The target is the endoribonuclease YbeY from Alphaproteobacteria.

Target sequence: MKKTIEATYYSQSKKWPRRLPKIRLIGKKVIRIMKNYFNNNSEFNLNIILSDKKKIKELNKKYKKKYKDTDVLTFVSQISNKYVGKILYCDIFFSIETIESFIKNKNISLYDHFTHLLVHSLLHINGYKHKNLNEFKKMKKQEIKILKQLSIEDPYKIDV

Starting minibinder sequence: SDDDELARQVQNLPGNQADPDARLQLVVRNPAGRIVPRIPDEPIPVDEFPALAERVRRELEAEGTPRAERLLAILEALVEAVANVRLVN

In silico complex, binder last:
Amino acid sequence: MKKTIEATYYSQSKKWPRRLPKIRLIGKKVIRIMKNYFNNNSEFNLNIILSDKKKIKELNKKYKKKYKDTDVLTFVSQISNKYVGKILYCDIFFSIETIESFIKNKNISLYDHFTHLLVHSLLHINGYKHKNLNEFKKMKKQEIKILKQLSIEDPYKIDV
Amino acid sequence: SDDDELARQVQNLPGNQADPDARLQLVVRNPAGRIVPRIPDEPIPVDEFPALAERVRRELEAEGTPRAERLLAILEALVEAVANVRLVN
Repeated sequence: MKKTIEATYYSQSKKWPRRLPKIRLIGKKVIRIMKNYFNNNSEFNLNIILSDKKKIKELNKKYKKKYKDTDVLTFVSQISNKYVGKILYCDIFFSIETIESFIKNKNISLYDHFTHLLVHSLLHINGYKHKNLNEFKKMKKQEIKILKQLSIEDPYKIDV
Repeated sequence: SDDDELARQVQNLPGNQADPDARLQLVVRNPAGRIVPRIPDEPIPVDEFPALAERVRRELEAEGTPRAERLLAILEALVEAVANVRLVN
């Protein structure tokens, strides 16, 4: 079986190319490192939407949910039948203003925080959760492991 | 077969089913042309997709051919995907 992971990038704010011009390279590297987390029986269409605070507010209103992390929202739908196989459509929305606000009071680079949020979203897409302590510990362990392979310091050890 | 390739030509424009400003472009055709002629060529708002899908469903059911049955199964899968977008965090 062949694994297929397609990523498409959409920019909704001029700040993204100026603040983080290597986003496509970051995405390619993260997906490569995380390849074994993706189910071999499915195609994955990832839409990476480089967005803003206004869009995130609209999405929060539509889904009426309070997020732990308001700088990223991750949505999944799927198609499954005998004619198309199984395809997961994944939308990942990032708010540049919320990310900038988060890092402003912390010793964390934009590159490191964006990469952490992307890893976090891809783990969610692949079934990781953090509704209870055990799930949180498992997901946190995987985030740290993946970020280390990306030469990014453990984000949970960074003092603010 | 050419009929099996129908399923591979669904397109979304920027953002998918989660974005209220997203538009869905549904294209079901083979190289010879459009196979479901009553599906609009231009993208439509995601919120309008259920009504379009219902109209197309009725037309496919009335046609009643094996080709229409395959297209109906694909259409129903798309309707389900649009309806079941979920937040995973």

All structures and binding outcomes here are model predictions, and experiments might show something different.

What does Ala81Asn, in the binder's third helix, do to the starting design?

Result: The model finds this candidate far less likely to bind and cannot place it reliably. Ala81 only grazes target Ser77, Gln78 and Ile79, so a larger, polar side chain may fit poorly against that strand. The starting design remains the parent sequence.

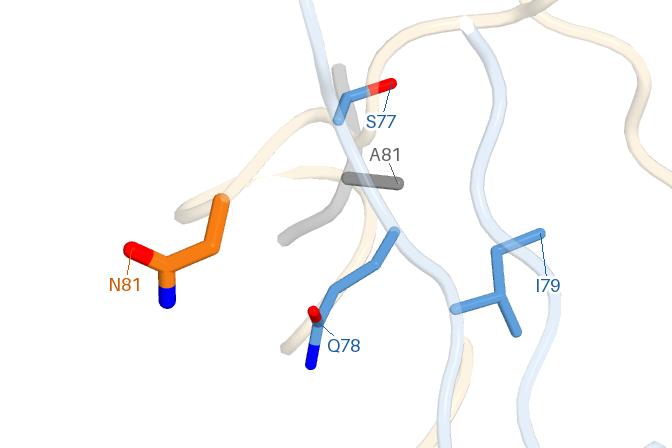
Ala81Asn is overlaid on the earlier pose near target Ser77, Gln78 and Ile79, with the old side chain gray, the new one orange and target residues blue. Dashes in these pictures mark polar contacts in a single prediction; a bond that most other predictions lack is treated as absent in the text.

How does Asn84Tyr, in the binder's tail loop, fare?

Result: Binding becomes far less likely, by the model, and the swap is dropped. Asn84 lightly brushes target Val76 and Ser77, while the tyrosine version has no dependable pose. The ring may be too bulky here.

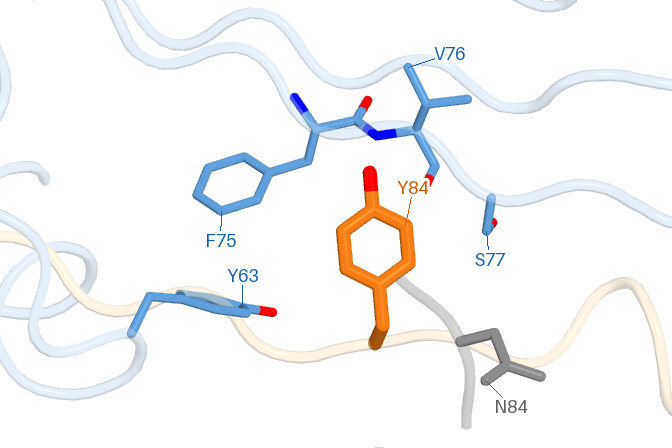
Asn84Tyr is overlaid on the earlier pose near target Tyr63, Phe75, Val76 and Ser77.

What about Arg86Tyr, further along the tail?

Result: This candidate is also far less likely to bind, by the model, and is set aside. Arg86 rests against target Val76, and their backbones share a hydrogen bond. With tyrosine the placement is uncertain, perhaps because a rigid ring disturbs that pairing.

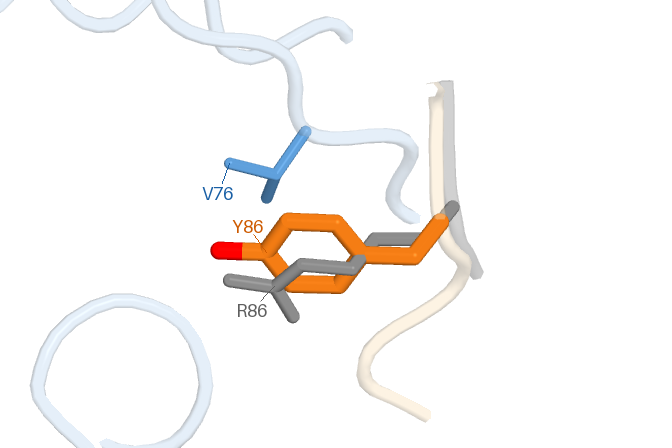
Arg86Tyr is shown beside target Val76.

What happens with Gln11Phe/Asn89Asp, in the binder's first strand and at its C-terminus?

Result: The model rates the pair more likely to bind, and it becomes the parent sequence. Position 11 has no lasting target contact before or after. Position 89 trades packing on target His124 for a salt bridge with target Lys65. The added negative charge plausibly suits this lysine-rich area, though neither swap is tested alone.

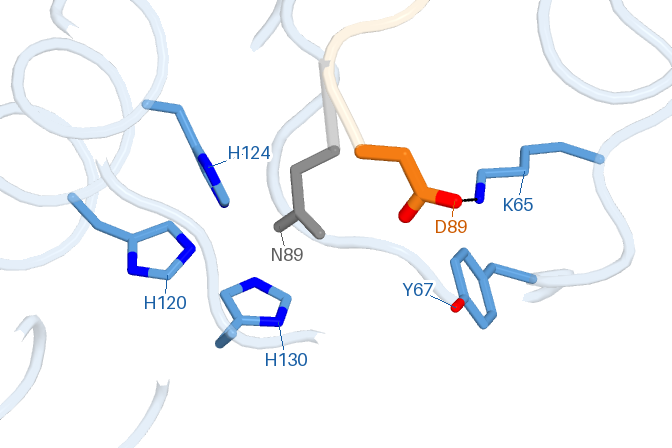
Asn89Asp is shown with target Lys65, Tyr67, His120, His124 and His130.

How does Ala18Ser/Val85Arg, altering two binder loops, compare?

Result: It is far less likely to bind, by the model, and is discarded. Ala18 lies against target Tyr63 and Phe75, with a backbone hydrogen bond to Tyr63, and Val85 also leans on Phe75. Both swaps bring polar groups to an aromatic patch, and no reliable pose emerges. This candidate cannot separate their effects.

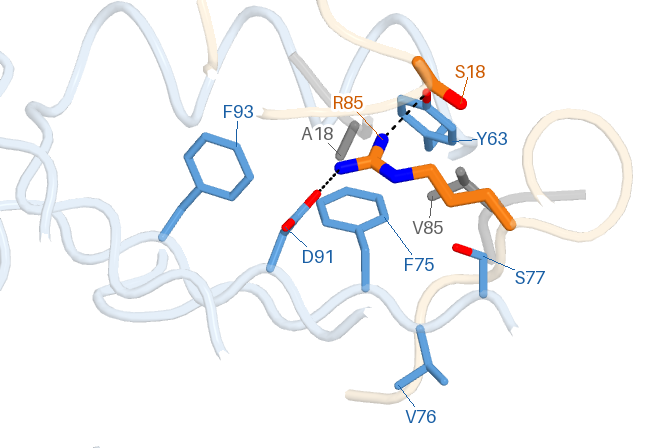
Ala18Ser/Val85Arg is shown with target Tyr63, Phe75, Asp91 and Phe93.

What does Val85Arg do by itself?

Result: The model again judges binding far less likely, so valine stays. This swap alone is enough to unsettle the pose. A long, charged side chain is probably a poor substitute for compact nonpolar contact with target Phe75.

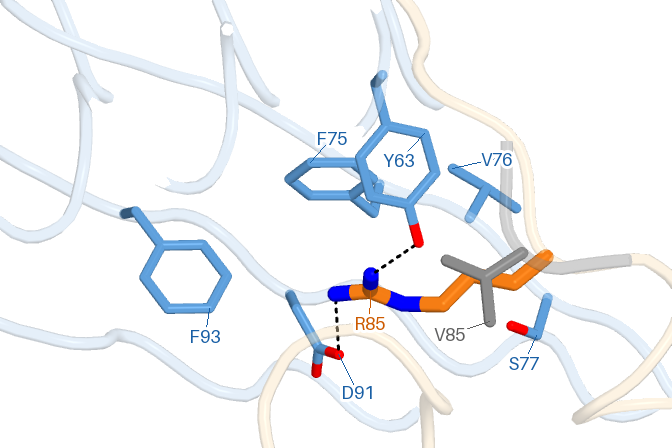
Val85Arg is shown with target Tyr63, Phe75, Val76 and Ser77.

How does Ala81Asn fare now that the parent sequence carries Phe11 and Asp89?

Result: Once more the candidate is far less likely to bind, by the model, and is rejected. In this parent sequence, Ala81 makes a backbone hydrogen bond to target Ser77. Asparagine again leaves the placement uncertain, suggesting a local mismatch in both backgrounds.

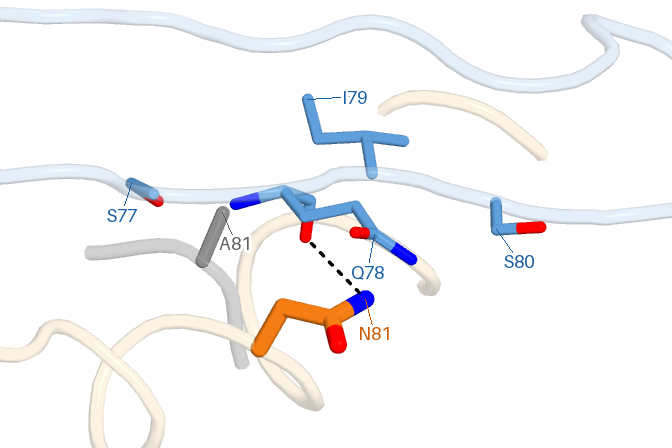
Ala81Asn is shown with target Ser77, Gln78, Ile79 and Ser80.

What follows from shrinking a tail residue with Val85Ala?

Result: By the model, binding is far less likely, and the parent sequence stands. The binder cannot be placed with confidence. Alanine is nonpolar but may offer too little surface to replace valine against target Phe75.

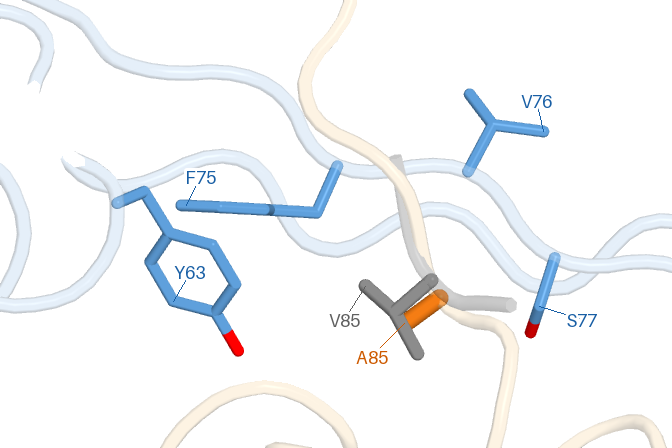
Val85Ala is shown with target Tyr63, Phe75, Val76 and Ser77.

What is the effect of Asn12Gly, in the binder's first strand?

Result: The candidate is about as likely to bind as the parent sequence, by the model, and is not adopted. Asn12 only skims target Asn45 and Tyr89, and glycine still skims Tyr89, so little seems to be lost. Binder Asp19 also comes near the like-charged target Glu58.

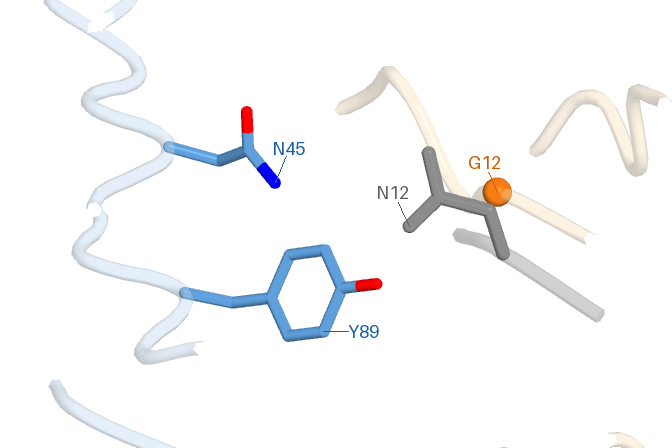
Asn12Gly is shown with target Asn45 and Tyr89.

How do the neighboring tail swaps Val85Pro/Arg86Gln perform?

Result: Together they make the binder more likely to bind, by the model, and both enter the parent sequence. Pro85 packs on target Tyr63, where valine used Phe75. Gln86 keeps the backbone hydrogen bond to target Val76 without arginine's packing, and binder Leu87 shifts from target Lys65 to Lys64. Proline may supply compact nonpolar bulk while stiffening the tail, but the credit cannot be divided between the swaps.

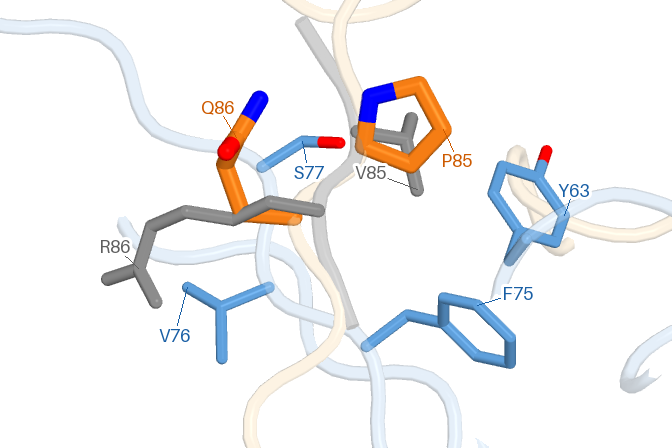
Val85Pro/Arg86Gln is shown with target Tyr63, Phe75, Val76 and Ser77.

What comes of Leu78Phe/Asp89Glu, in the binder's third helix and at its C-terminus?

Result: The model considers this candidate less likely to bind, so neither swap is kept. Phe78 meets target Ile79 and Tyr89 just as leucine does. Glu89 loses the salt bridge that Asp89 now makes with target Lys64, and only brushes target His124, His130 and Lys131. Binder Ala81 gains contact with target Ile79, but binder Val10, Asn12 and Arg29 lose theirs with target Val84, Tyr89 and Glu43, respectively. Either enlarged side chain could be responsible.

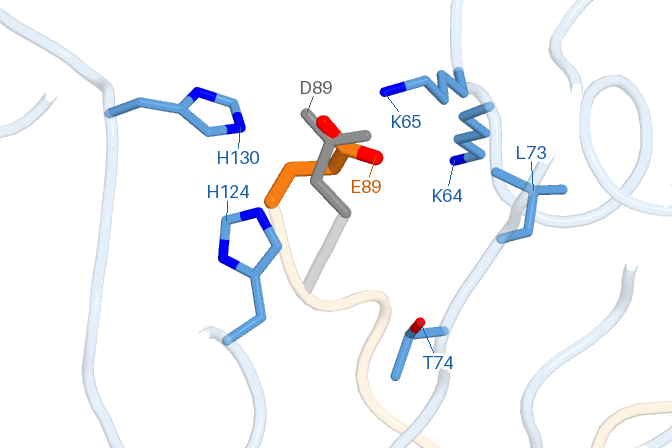
Asp89Glu is shown with target Lys64, Lys65, His124 and His130.

What does Asp21Met do in the loop after the binder's first strand?

Result: Binding is far less likely, by the model, and aspartate is retained. Asp21 forms a salt bridge with target Lys55 while sitting near the like-charged target Glu58. Methionine removes both attraction and repulsion and yields no trustworthy pose, suggesting that the attraction matters more.

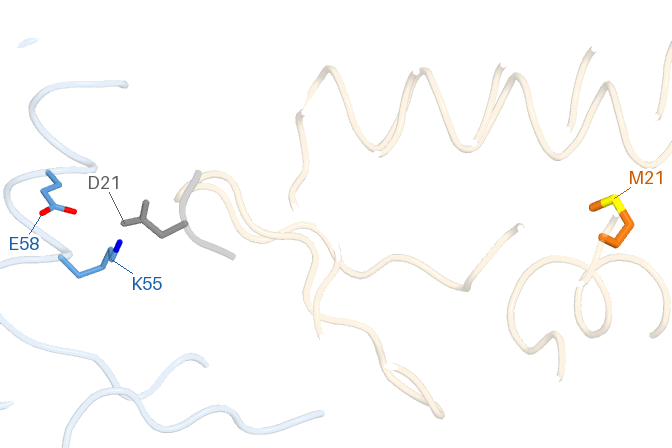
Asp21Met is overlaid on the earlier pose near target Lys55 and Glu58.

And Pro20Tyr, one residue earlier?

Result: The model makes this candidate far less likely to bind, and it is not kept. Pro20 has only glancing contact with target Leu59 and Lys62, which does little to explain why the pose becomes uncertain. Proline may be holding the loop in shape, or tyrosine may crowd the target helix.

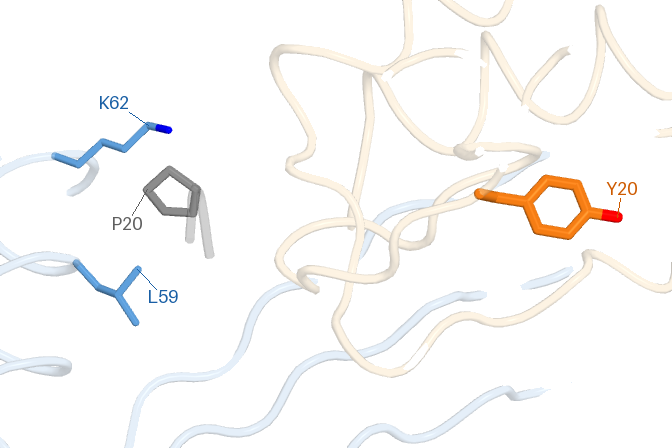
Pro20Tyr is overlaid on the earlier pose near target Leu59 and Lys62.

How does Asn16Ile, in the same loop, fare?

Result: This candidate is far more likely to bind, by the model, and becomes the parent sequence. Asn16 lies against target Asn47, Ile49 and Asp91, whereas isoleucine packs on target Tyr10 and Ile49. A branched hydrocarbon probably suits those two better than an amide does.

The loop also adjusts. Binder Leu13 gains a backbone hydrogen bond to target Tyr89, binder Gln17 reaches target Ser77, and binder Pro20 settles on target Lys62. Binder Ala18 loses contact with target Phe93.

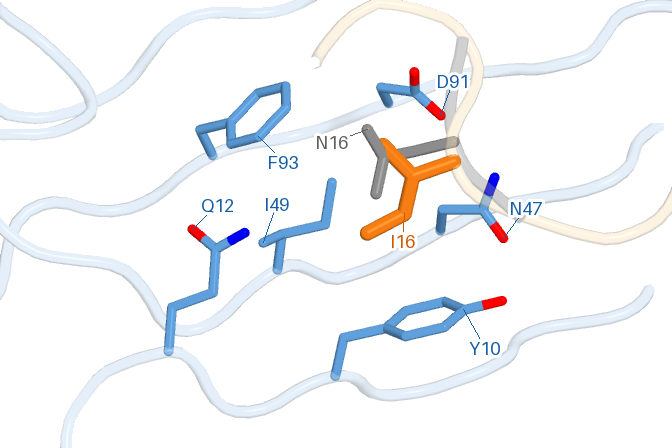
Asn16Ile is shown with target Tyr10, Asn47, Ile49 and Asp91.

What happens with the conservative loop swaps Ile16Val/Asp21Glu?

Result: The pair is far less likely to bind, by the model, and is dropped. Val16 still touches target Tyr10 and Ile49 and adds Asn47 and Asp91. Glu21 keeps both the salt bridge to target Lys55 and the proximity to Glu58. Binder Pro20 and Ala81 lose packing on target Lys62 and Ser77, while binder Ala18 and Asp89 gain contacts with target Phe93 and His130. These shifts do not clearly explain so large a decline, and neither swap is isolated.

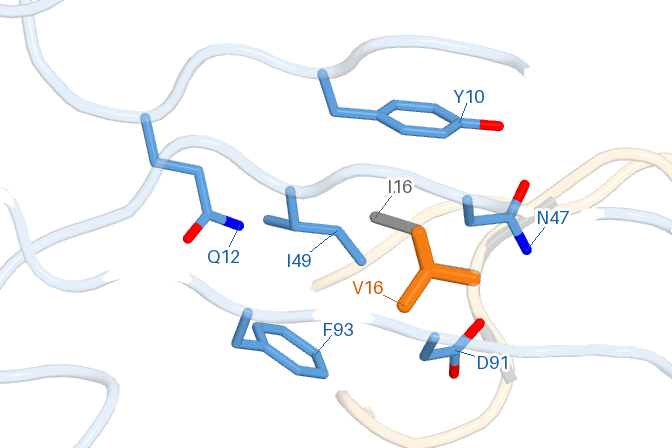
Ile16Val is shown with target Tyr10, Asn47, Ile49 and Asp91.

What about Leu13Arg, at the start of that loop?

Result: By the model, the candidate is far less likely to bind, so leucine stays. Leu13 packs on target Tyr89 and hydrogen-bonds to it through the backbone, whereas arginine merely grazes target Tyr10. Binder Val10, Ala18 and Pro20 lose packing too, and a new salt bridge from binder Arg8 to target Glu43 apparently cannot compensate. Leucine seems to anchor the loop.

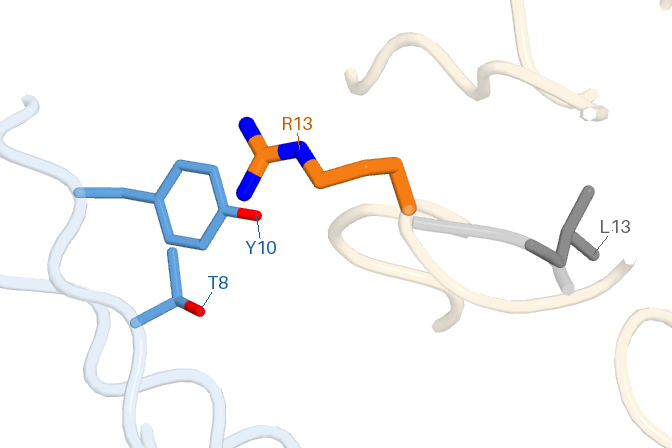
Leu13Arg is shown near target Thr8 and Tyr10, with the earlier binder overlaid on the new pose.

How does Leu13Met/Ala81Arg, in that loop and the binder's third helix, compare?

Result: The model finds it far less likely to bind, and the parent sequence is unchanged. Met13, though nonpolar, holds no lasting target contact. Arg81 packs on target Ser77 and Tyr89 but lacks alanine's backbone hydrogen bond to Ser77. Binder Gln17 also leaves target Ser77, while binder Ala18 regains target Phe93. Losing leucine's fit may matter again, although both swaps could contribute.

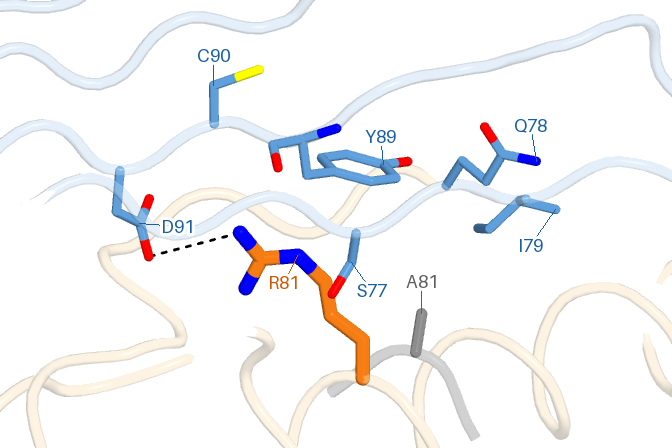
Ala81Arg is shown with target Ser77, Ile79, Tyr89 and Asp91.

The best design carries Gln11Phe/Asn16Ile/Val85Pro/Arg86Gln/Asn89Asp. By the model, it is far more likely to bind than the starting design, and its interface is confidently predicted.

Final sequence: SDDDELARQVFNLPGIQADPDARLQLVVRNPAGRIVPRIPDEPIPVDEFPALAERVRRELEAEGTPRAERLLAILEALVEAVANPQLVD

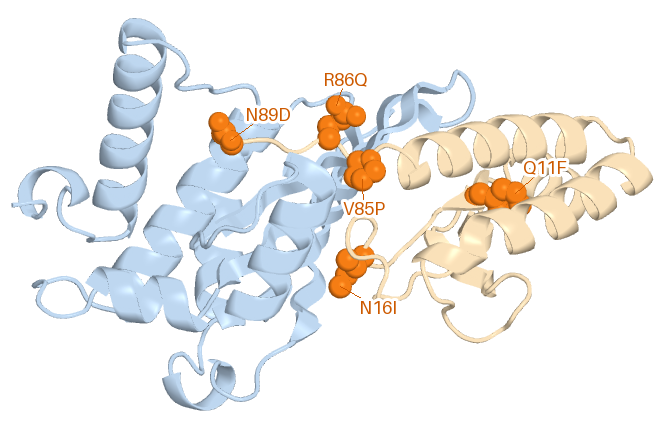
The whole final complex is shown with the target pale blue, the binder pale orange and the side chains that differ from the start as orange spheres.

Against this target, the predictions favor closely fitted nonpolar side chains on the exposed strands. In the binder's loop, that means Ile16 against target Tyr10 and Ile49, Leu13 against target Tyr89, and Ala18 against target Phe75. Binder Pro20 is best retained, along with an acidic Asp21 facing target Lys55. The binder's third helix covers target Ile79 and Tyr83, with a small Ala81 beside target Ser77.

In the tail, the predictions favor a compact proline or valine at 85 against the target's Tyr63 and Phe75 patch, and backbone pairing from binder positions 86 and 88 to target Val76 and Thr74. Asp89 accompanies a predicted gain, though its partner varies and is a backbone hydrogen bond to target His124 in the best design. The swaps to avoid are tyrosine at binder positions 20, 84 or 86, asparagine at 81, arginine or alanine at 85, and any that cost Leu13 its packing or position 21 its charge.